Interviewer: The target is an (S)-ureidoglycine aminohydrolase cupin domain-containing protein from an Acidimicrobiaceae bacterium.

Target sequence: MDPANVIGEAVEHEYVFHLGAPTWGELVAGVWSCSPCTERIDSQPCDEFCQILEGTVVLTADDGTVHEFGPGDGFVIPVGWAGTWHMPVAVRKTYVILDPAPSTDAA

Starting minibinder: GVFFLTEEQQEYLKLILSIFAREMEELIDPGDKEGQEGLAEFKVRKQRFEEEGVLSVEDAAFFYQQFLRVMEALKEKQ

All structures and binding outcomes here are computed predictions, yet to be checked by experiment.

What happens with p.Ile19Lys + p.Leu68Val in the binder?

Designer: Ile19, in helix 1, rests on target Phe49, Gln51 and Thr94; Leu68, in helix 3, meets target Leu98. The modelled interface deteriorates sharply, leaving no reliable pose. Burying a charge may be responsible, though the shorter valine could contribute.

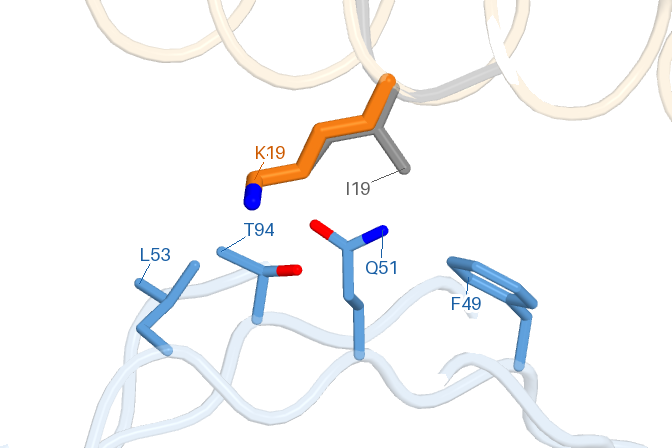
Binder p.Ile19Lys is overlaid on the earlier pose near target Phe49, Gln51 and Thr94, with the old side chain gray, the new orange and target residues blue. These views use one predicted model apiece and draw its polar contacts as dashes; the text follows the consensus of the predictions, so the two can differ.

Interviewer: And p.Phe3Gln + p.Ile16Glu?

Designer: Loop residue Phe3 touches target Leu19, and Ile16 in helix 1 touches target Val96. The modelled interface rates about the same, so the start stays. The binder docks differently, however, with Gln3 against target His67, Phe69, Phe75 and Val76, and Glu16 beside the target's like-charged Asp47. That says little about what the original pose tolerates.

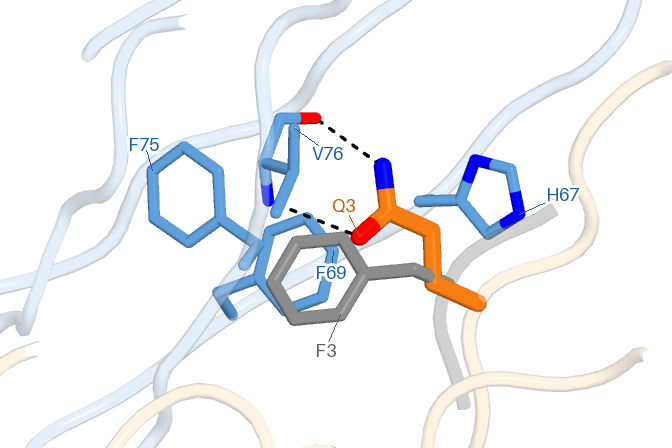
Binder p.Phe3Gln appears near target His67, Phe69, Phe75 and Val76, with the old binder overlaid on the new pose.

Interviewer: What about p.Leu15Phe + p.Ile19Asn?

Designer: Leu15, in helix 1, only grazes target Val31 and Thr94, a turn from Ile19 on its Phe49 patch. The modelled interface deteriorates severely, and the binder cannot be placed with confidence. Losing hydrophobic Ile19 again is my suspect, but the changes are not separated.

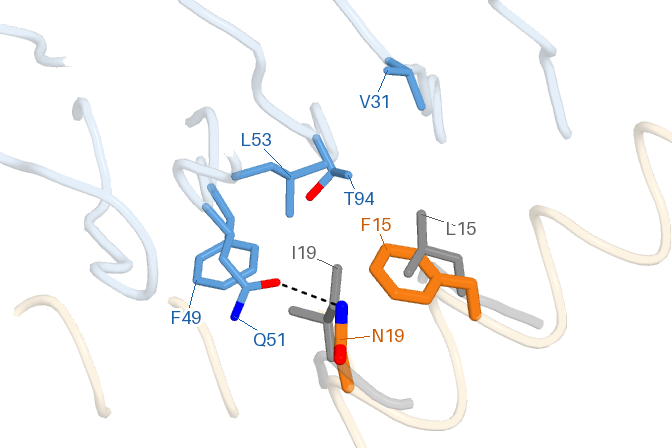
Binder p.Leu15Phe + p.Ile19Asn is shown with target Val31, Phe49 and Thr94.

Interviewer: How does p.Glu8Arg + p.Ala60Lys + p.Gln78Asp fare?

Designer: Glu8 in helix 1 lies against target Tyr15, Ala60 in helix 3 brushes target Leu19 and Trp24, and terminal Gln78 hydrogen-bonds to the target's Val76 backbone. The modelled interface deteriorates greatly. With no dependable pose, contacts cannot identify the cause.

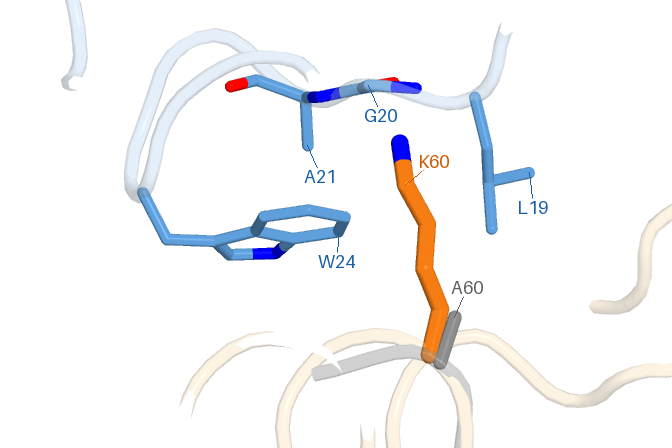
Binder p.Ala60Lys is overlaid on the earlier pose beside target Leu19 and Trp24.

Interviewer: What does p.Glu26Lys + p.Phe67Met do?

Designer: Glu26 in helix 1 has no steady partner, while Phe67 in helix 3 sits on target Leu27 and Leu98. The modelled interface improves, making this mutant the running best. Lys26 grazes target Gly72, and Met67 keeps Leu27. Binder Phe3 gains target Trp24, and binder Tyr64 moves its hydrogen bond from the backbone of target Trp24 to that of Asp99. Flexible methionine may let the helix settle, though either change could be responsible.

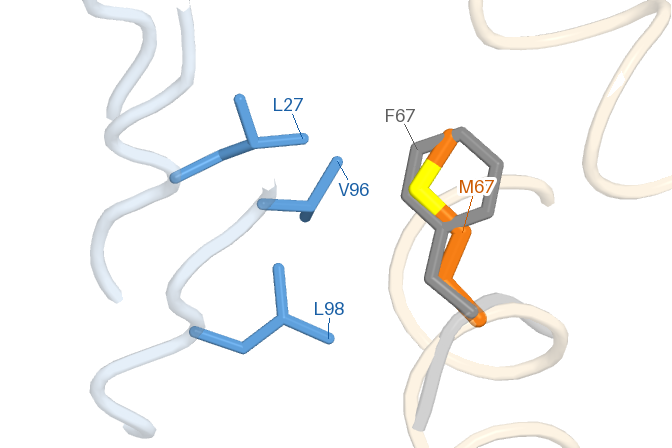
Binder p.Phe67Met is shown with target Leu27, Val96 and Leu98.

Interviewer: And p.Phe20Met + p.Glu23Asn + p.Ala61Trp?

Designer: In helix 1, Phe20 contacts target Phe49 and Val96, and Glu23 also meets Phe49. Ala61 in helix 3 touches target Trp24. Here the modelled interface deteriorates. All three replacements keep those partners, and Asn23 adds a hydrogen bond to target Gln51. Perhaps methionine fills the hydrophobic patch less well than a ring.

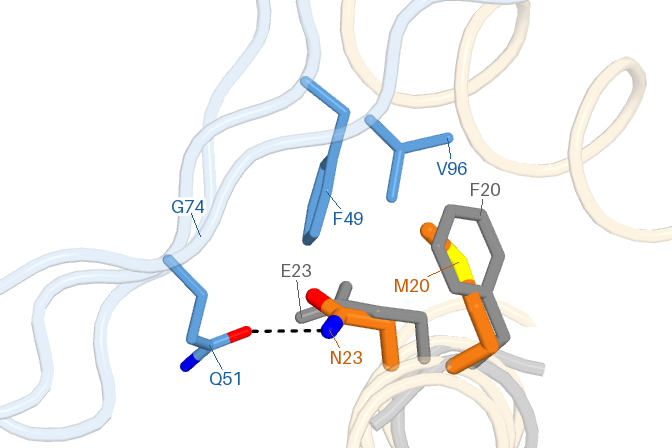
Binder p.Phe20Met + p.Glu23Asn appears with target Phe49, Gln51 and Val96.

Interviewer: What comes of p.Leu5Met + p.Glu8Arg + p.Gln9Asn?

Designer: Loop residue Leu5 skims target Phe17 and Leu19; Glu8 and Gln9 lean on target Tyr15 and Phe17, respectively. The modelled interface holds level, and the running best stands. Met5 and Asn9 touch Phe17, Arg8 keeps Tyr15, and Asn9 hydrogen-bonds to that tyrosine. This edge seems permissive.

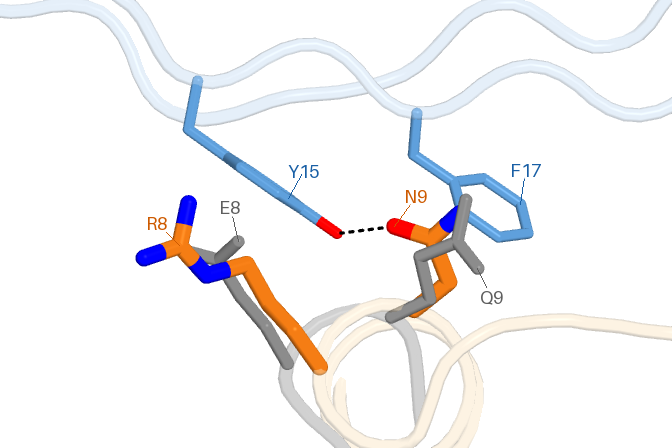
Binder p.Glu8Arg + p.Gln9Asn is drawn beside target Tyr15 and Phe17.

Interviewer: How about p.Glu8Gln + p.Ile19Glu?

Designer: Glu8 touches target Tyr15, and Ile19 covers target Phe49 and Gln51. The modelled interface deteriorates drastically, with no trustworthy pose. Every mutant with a polar residue at binder position 19 has behaved this way, suggesting a need for hydrophobicity, although each carries a second change.

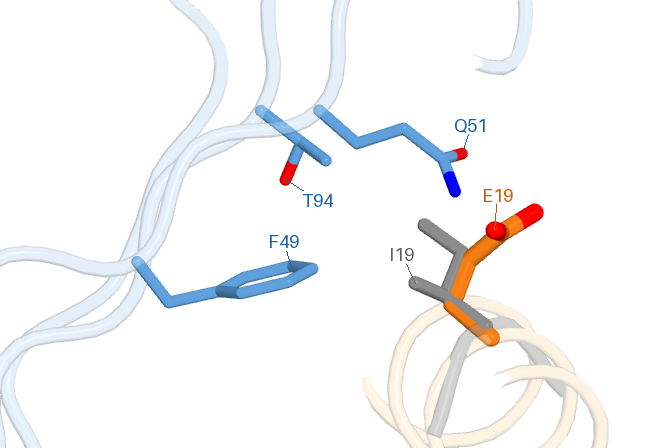
Binder p.Ile19Glu is overlaid on the earlier pose by target Phe49, Gln51 and Thr94.

Interviewer: And p.Glu23Gln + p.Lys75Arg?

Designer: Glu23 meets target Phe49, while Lys75 in helix 3 touches target Val76 and forms a salt bridge with Asp47. The modelled interface deteriorates markedly. Gln23 adds a hydrogen bond to target Gln51. Arg75 keeps the bridge but trades Val76 for target Pro78, and binder Gln78 also loses its packing against Val76. Uncovering that valine may be the cost.

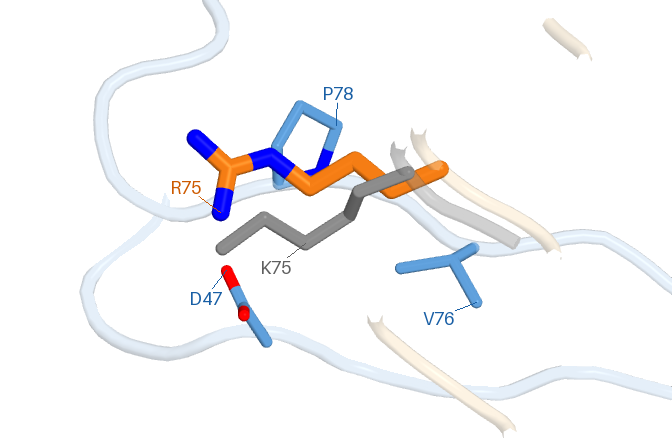
Binder p.Lys75Arg is shown with target Asp47, Val76 and Pro78.

Interviewer: What does p.Phe3Tyr do?

Designer: Phe3 now lies against target Leu19, Gly20 and Trp24. The modelled interface is essentially unchanged in quality, so phenylalanine stays. Tyr3 keeps Leu19 and hydrogen-bonds to the Gly20 backbone, possibly offsetting the lost Trp24 contact.

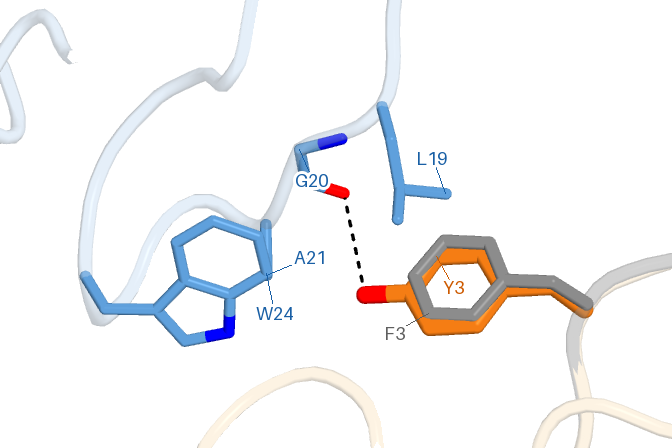
Binder p.Phe3Tyr appears beside target Leu19, Gly20 and Trp24.

Interviewer: And p.Leu15Phe alone?

Designer: Leu15 has no lasting target contact in the running best. The modelled interface improves, and the change is carried forward. Phe15 reaches target Leu53 and Thr94, probably covering nonpolar surface that leucine misses. This also points to p.Ile19Asn as the problem in the earlier pairing.

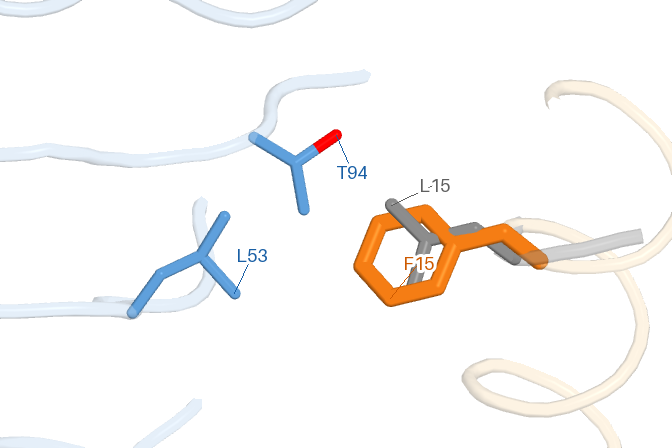
Binder p.Leu15Phe is drawn with target Leu53 and Thr94.

Interviewer: What about p.Gln9Glu + p.Tyr64Leu + p.Leu74Ile?

Designer: Gln9 touches target Phe17. In helix 3, Tyr64 contacts target Trp24 and Leu98 and bonds to the Asp99 backbone, while Leu74 meets target Phe49 and Val76. With these changes the modelled interface improves, and all three join the running best. Those packing partners remain, though the Asp99 bond goes. Ile74 adds target Phe75, binder Met67 gains Leu98, and the binder's Ala60 backbone hydrogen-bonds to Trp24. Helix 3 may seat more snugly, but no single change can take the credit.

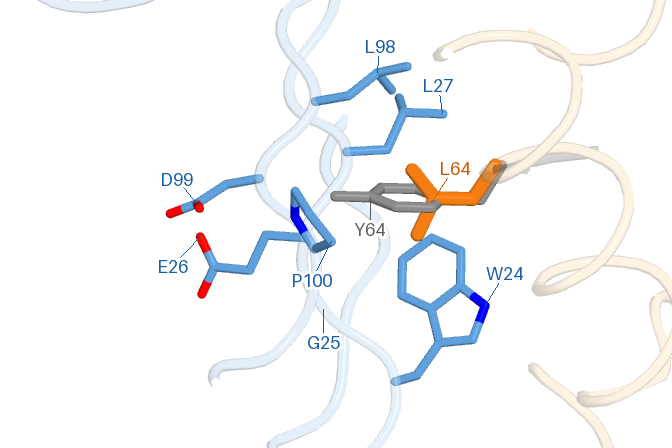
Binder p.Tyr64Leu is shown with target Trp24, Leu98 and Asp99.

Interviewer: How does p.Tyr12Ile fare?

Designer: Tyr12 in helix 1 nestles among target Tyr15, Phe17, Ala29, Gly30 and Val31, hydrogen-bonding to the Gly30 backbone and Thr94. The modelled interface deteriorates steeply. Ile12 retains only Tyr15 and Phe17, presumably because it lacks both the ring's reach and the hydroxyl.

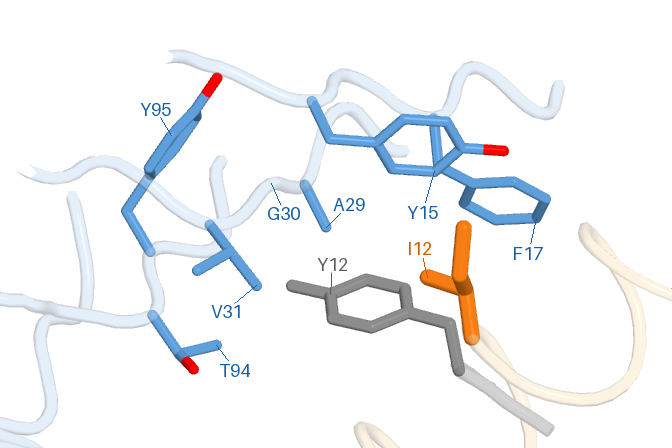
Binder p.Tyr12Ile appears among target Tyr15, Phe17, Gly30 and Thr94.

Interviewer: And p.Phe15Leu?

Designer: Phe15 rests on target Leu53 and Thr94. On reverting it, the modelled interface deteriorates heavily. Leu15 merely brushes target Val31, and binder Tyr12 loses its bond to Thr94. The phenylalanine may therefore steady its neighbour as well as supplying contacts.

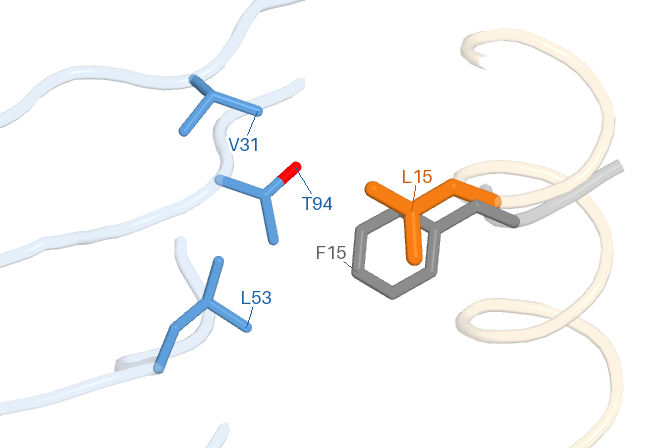
Binder p.Phe15Leu is drawn with target Val31, Leu53 and Thr94.

Interviewer: What happens with p.Glu8Leu + p.Ala61Met + p.Met71Phe?

Designer: Glu8 meets target Tyr15, Ala61 skims target Trp24, and Met71 in helix 3 fits among target Asp47, Glu48, Phe49, Val76 and Leu98. The modelled interface deteriorates. Leu8 keeps Tyr15, Met61 presses on Trp24, and Phe71 exchanges Val76 for target Val96. A rigid ring may suit that hollow poorly, or bulk at position 61 may hurt, as the earlier tryptophan mutant also hints.

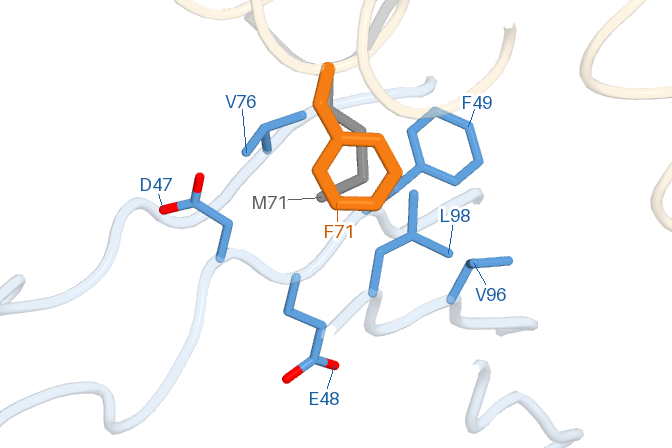
Binder p.Met71Phe is shown with target Phe49, Val76, Val96 and Leu98.

Interviewer: And p.Glu9Asp + p.Glu23Arg + p.Leu64Glu?

Designer: Glu9 touches target Phe17, Glu23 target Phe49, and Leu64 target Trp24 and Leu98. The modelled interface comes out about even, so the mutant is not kept. Asp9 hydrogen-bonds to target Tyr15, Arg23 bonds to target Gln51 and the Gly72 backbone, and Glu64 adds target Leu27. These gains may balance the loss of binder Ala60's hydrogen bond and Met67's packing.

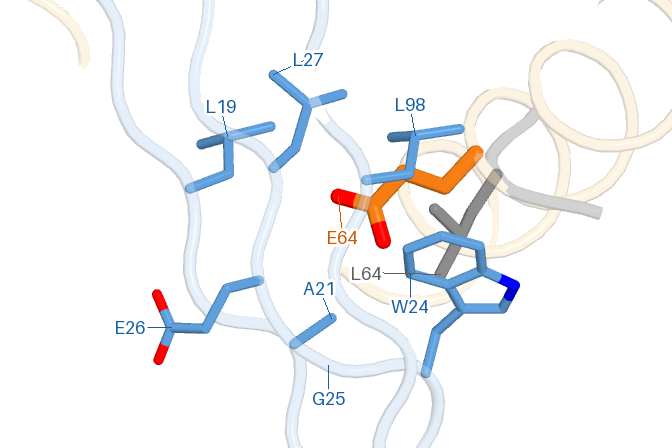
Binder p.Leu64Glu appears with target Trp24, Leu27 and Leu98.

Interviewer: Which design is best overall?

Designer: The one carrying p.Gln9Glu + p.Leu15Phe + p.Glu26Lys + p.Tyr64Leu + p.Phe67Met + p.Leu74Ile. Its modelled interface improves greatly on the start and is predicted with confidence.

Its sequence: GVFFLTEEEQEYLKFILSIFAREMEKLIDPGDKEGQEGLAEFKVRKQRFEEEGVLSVEDAAFFLQQMLRVMEAIKEKQ

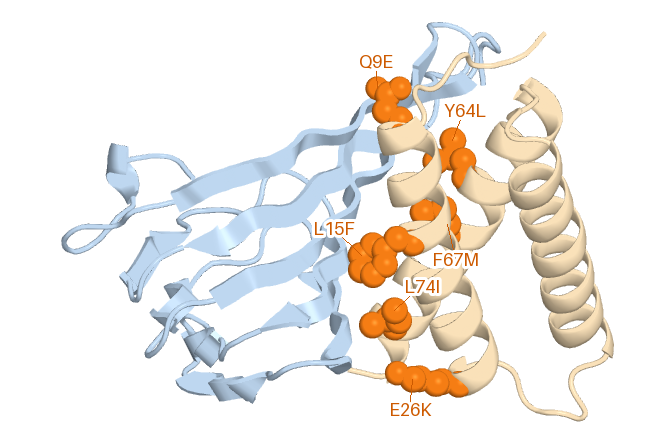
The whole final complex shows the target in pale blue, the binder in pale orange and side chains differing from the start as orange spheres.

Interviewer: What does this target want from a binder?

Designer: The predictions favor two helices laying largely hydrophobic faces across the target's strands. The clearest evidence is for binder Tyr12, whose hydrogen bonds reach target Gly30 and Thr94, and Phe15, whose ring covers target Leu53 and Thr94.

Combined changes suggest keeping binder Ile19 and Phe20 over target Phe49, and moderately sized nonpolar side chains at 67, 71 and 74 around target Leu98 and Val76. Leucine suits binder position 64, and Lys75 pairs with target Asp47. Binder positions 5, 8 and 9 appear more forgiving, and position 3 takes phenylalanine or tyrosine.

The predictions disfavor replacing the rings at 12 and 15 with smaller aliphatic groups and, less directly, polar residues at 19. Bulk at 61 or 71 and arginine at 75 deserve caution, and added hydrogen bonds do not reliably make up for lost packing.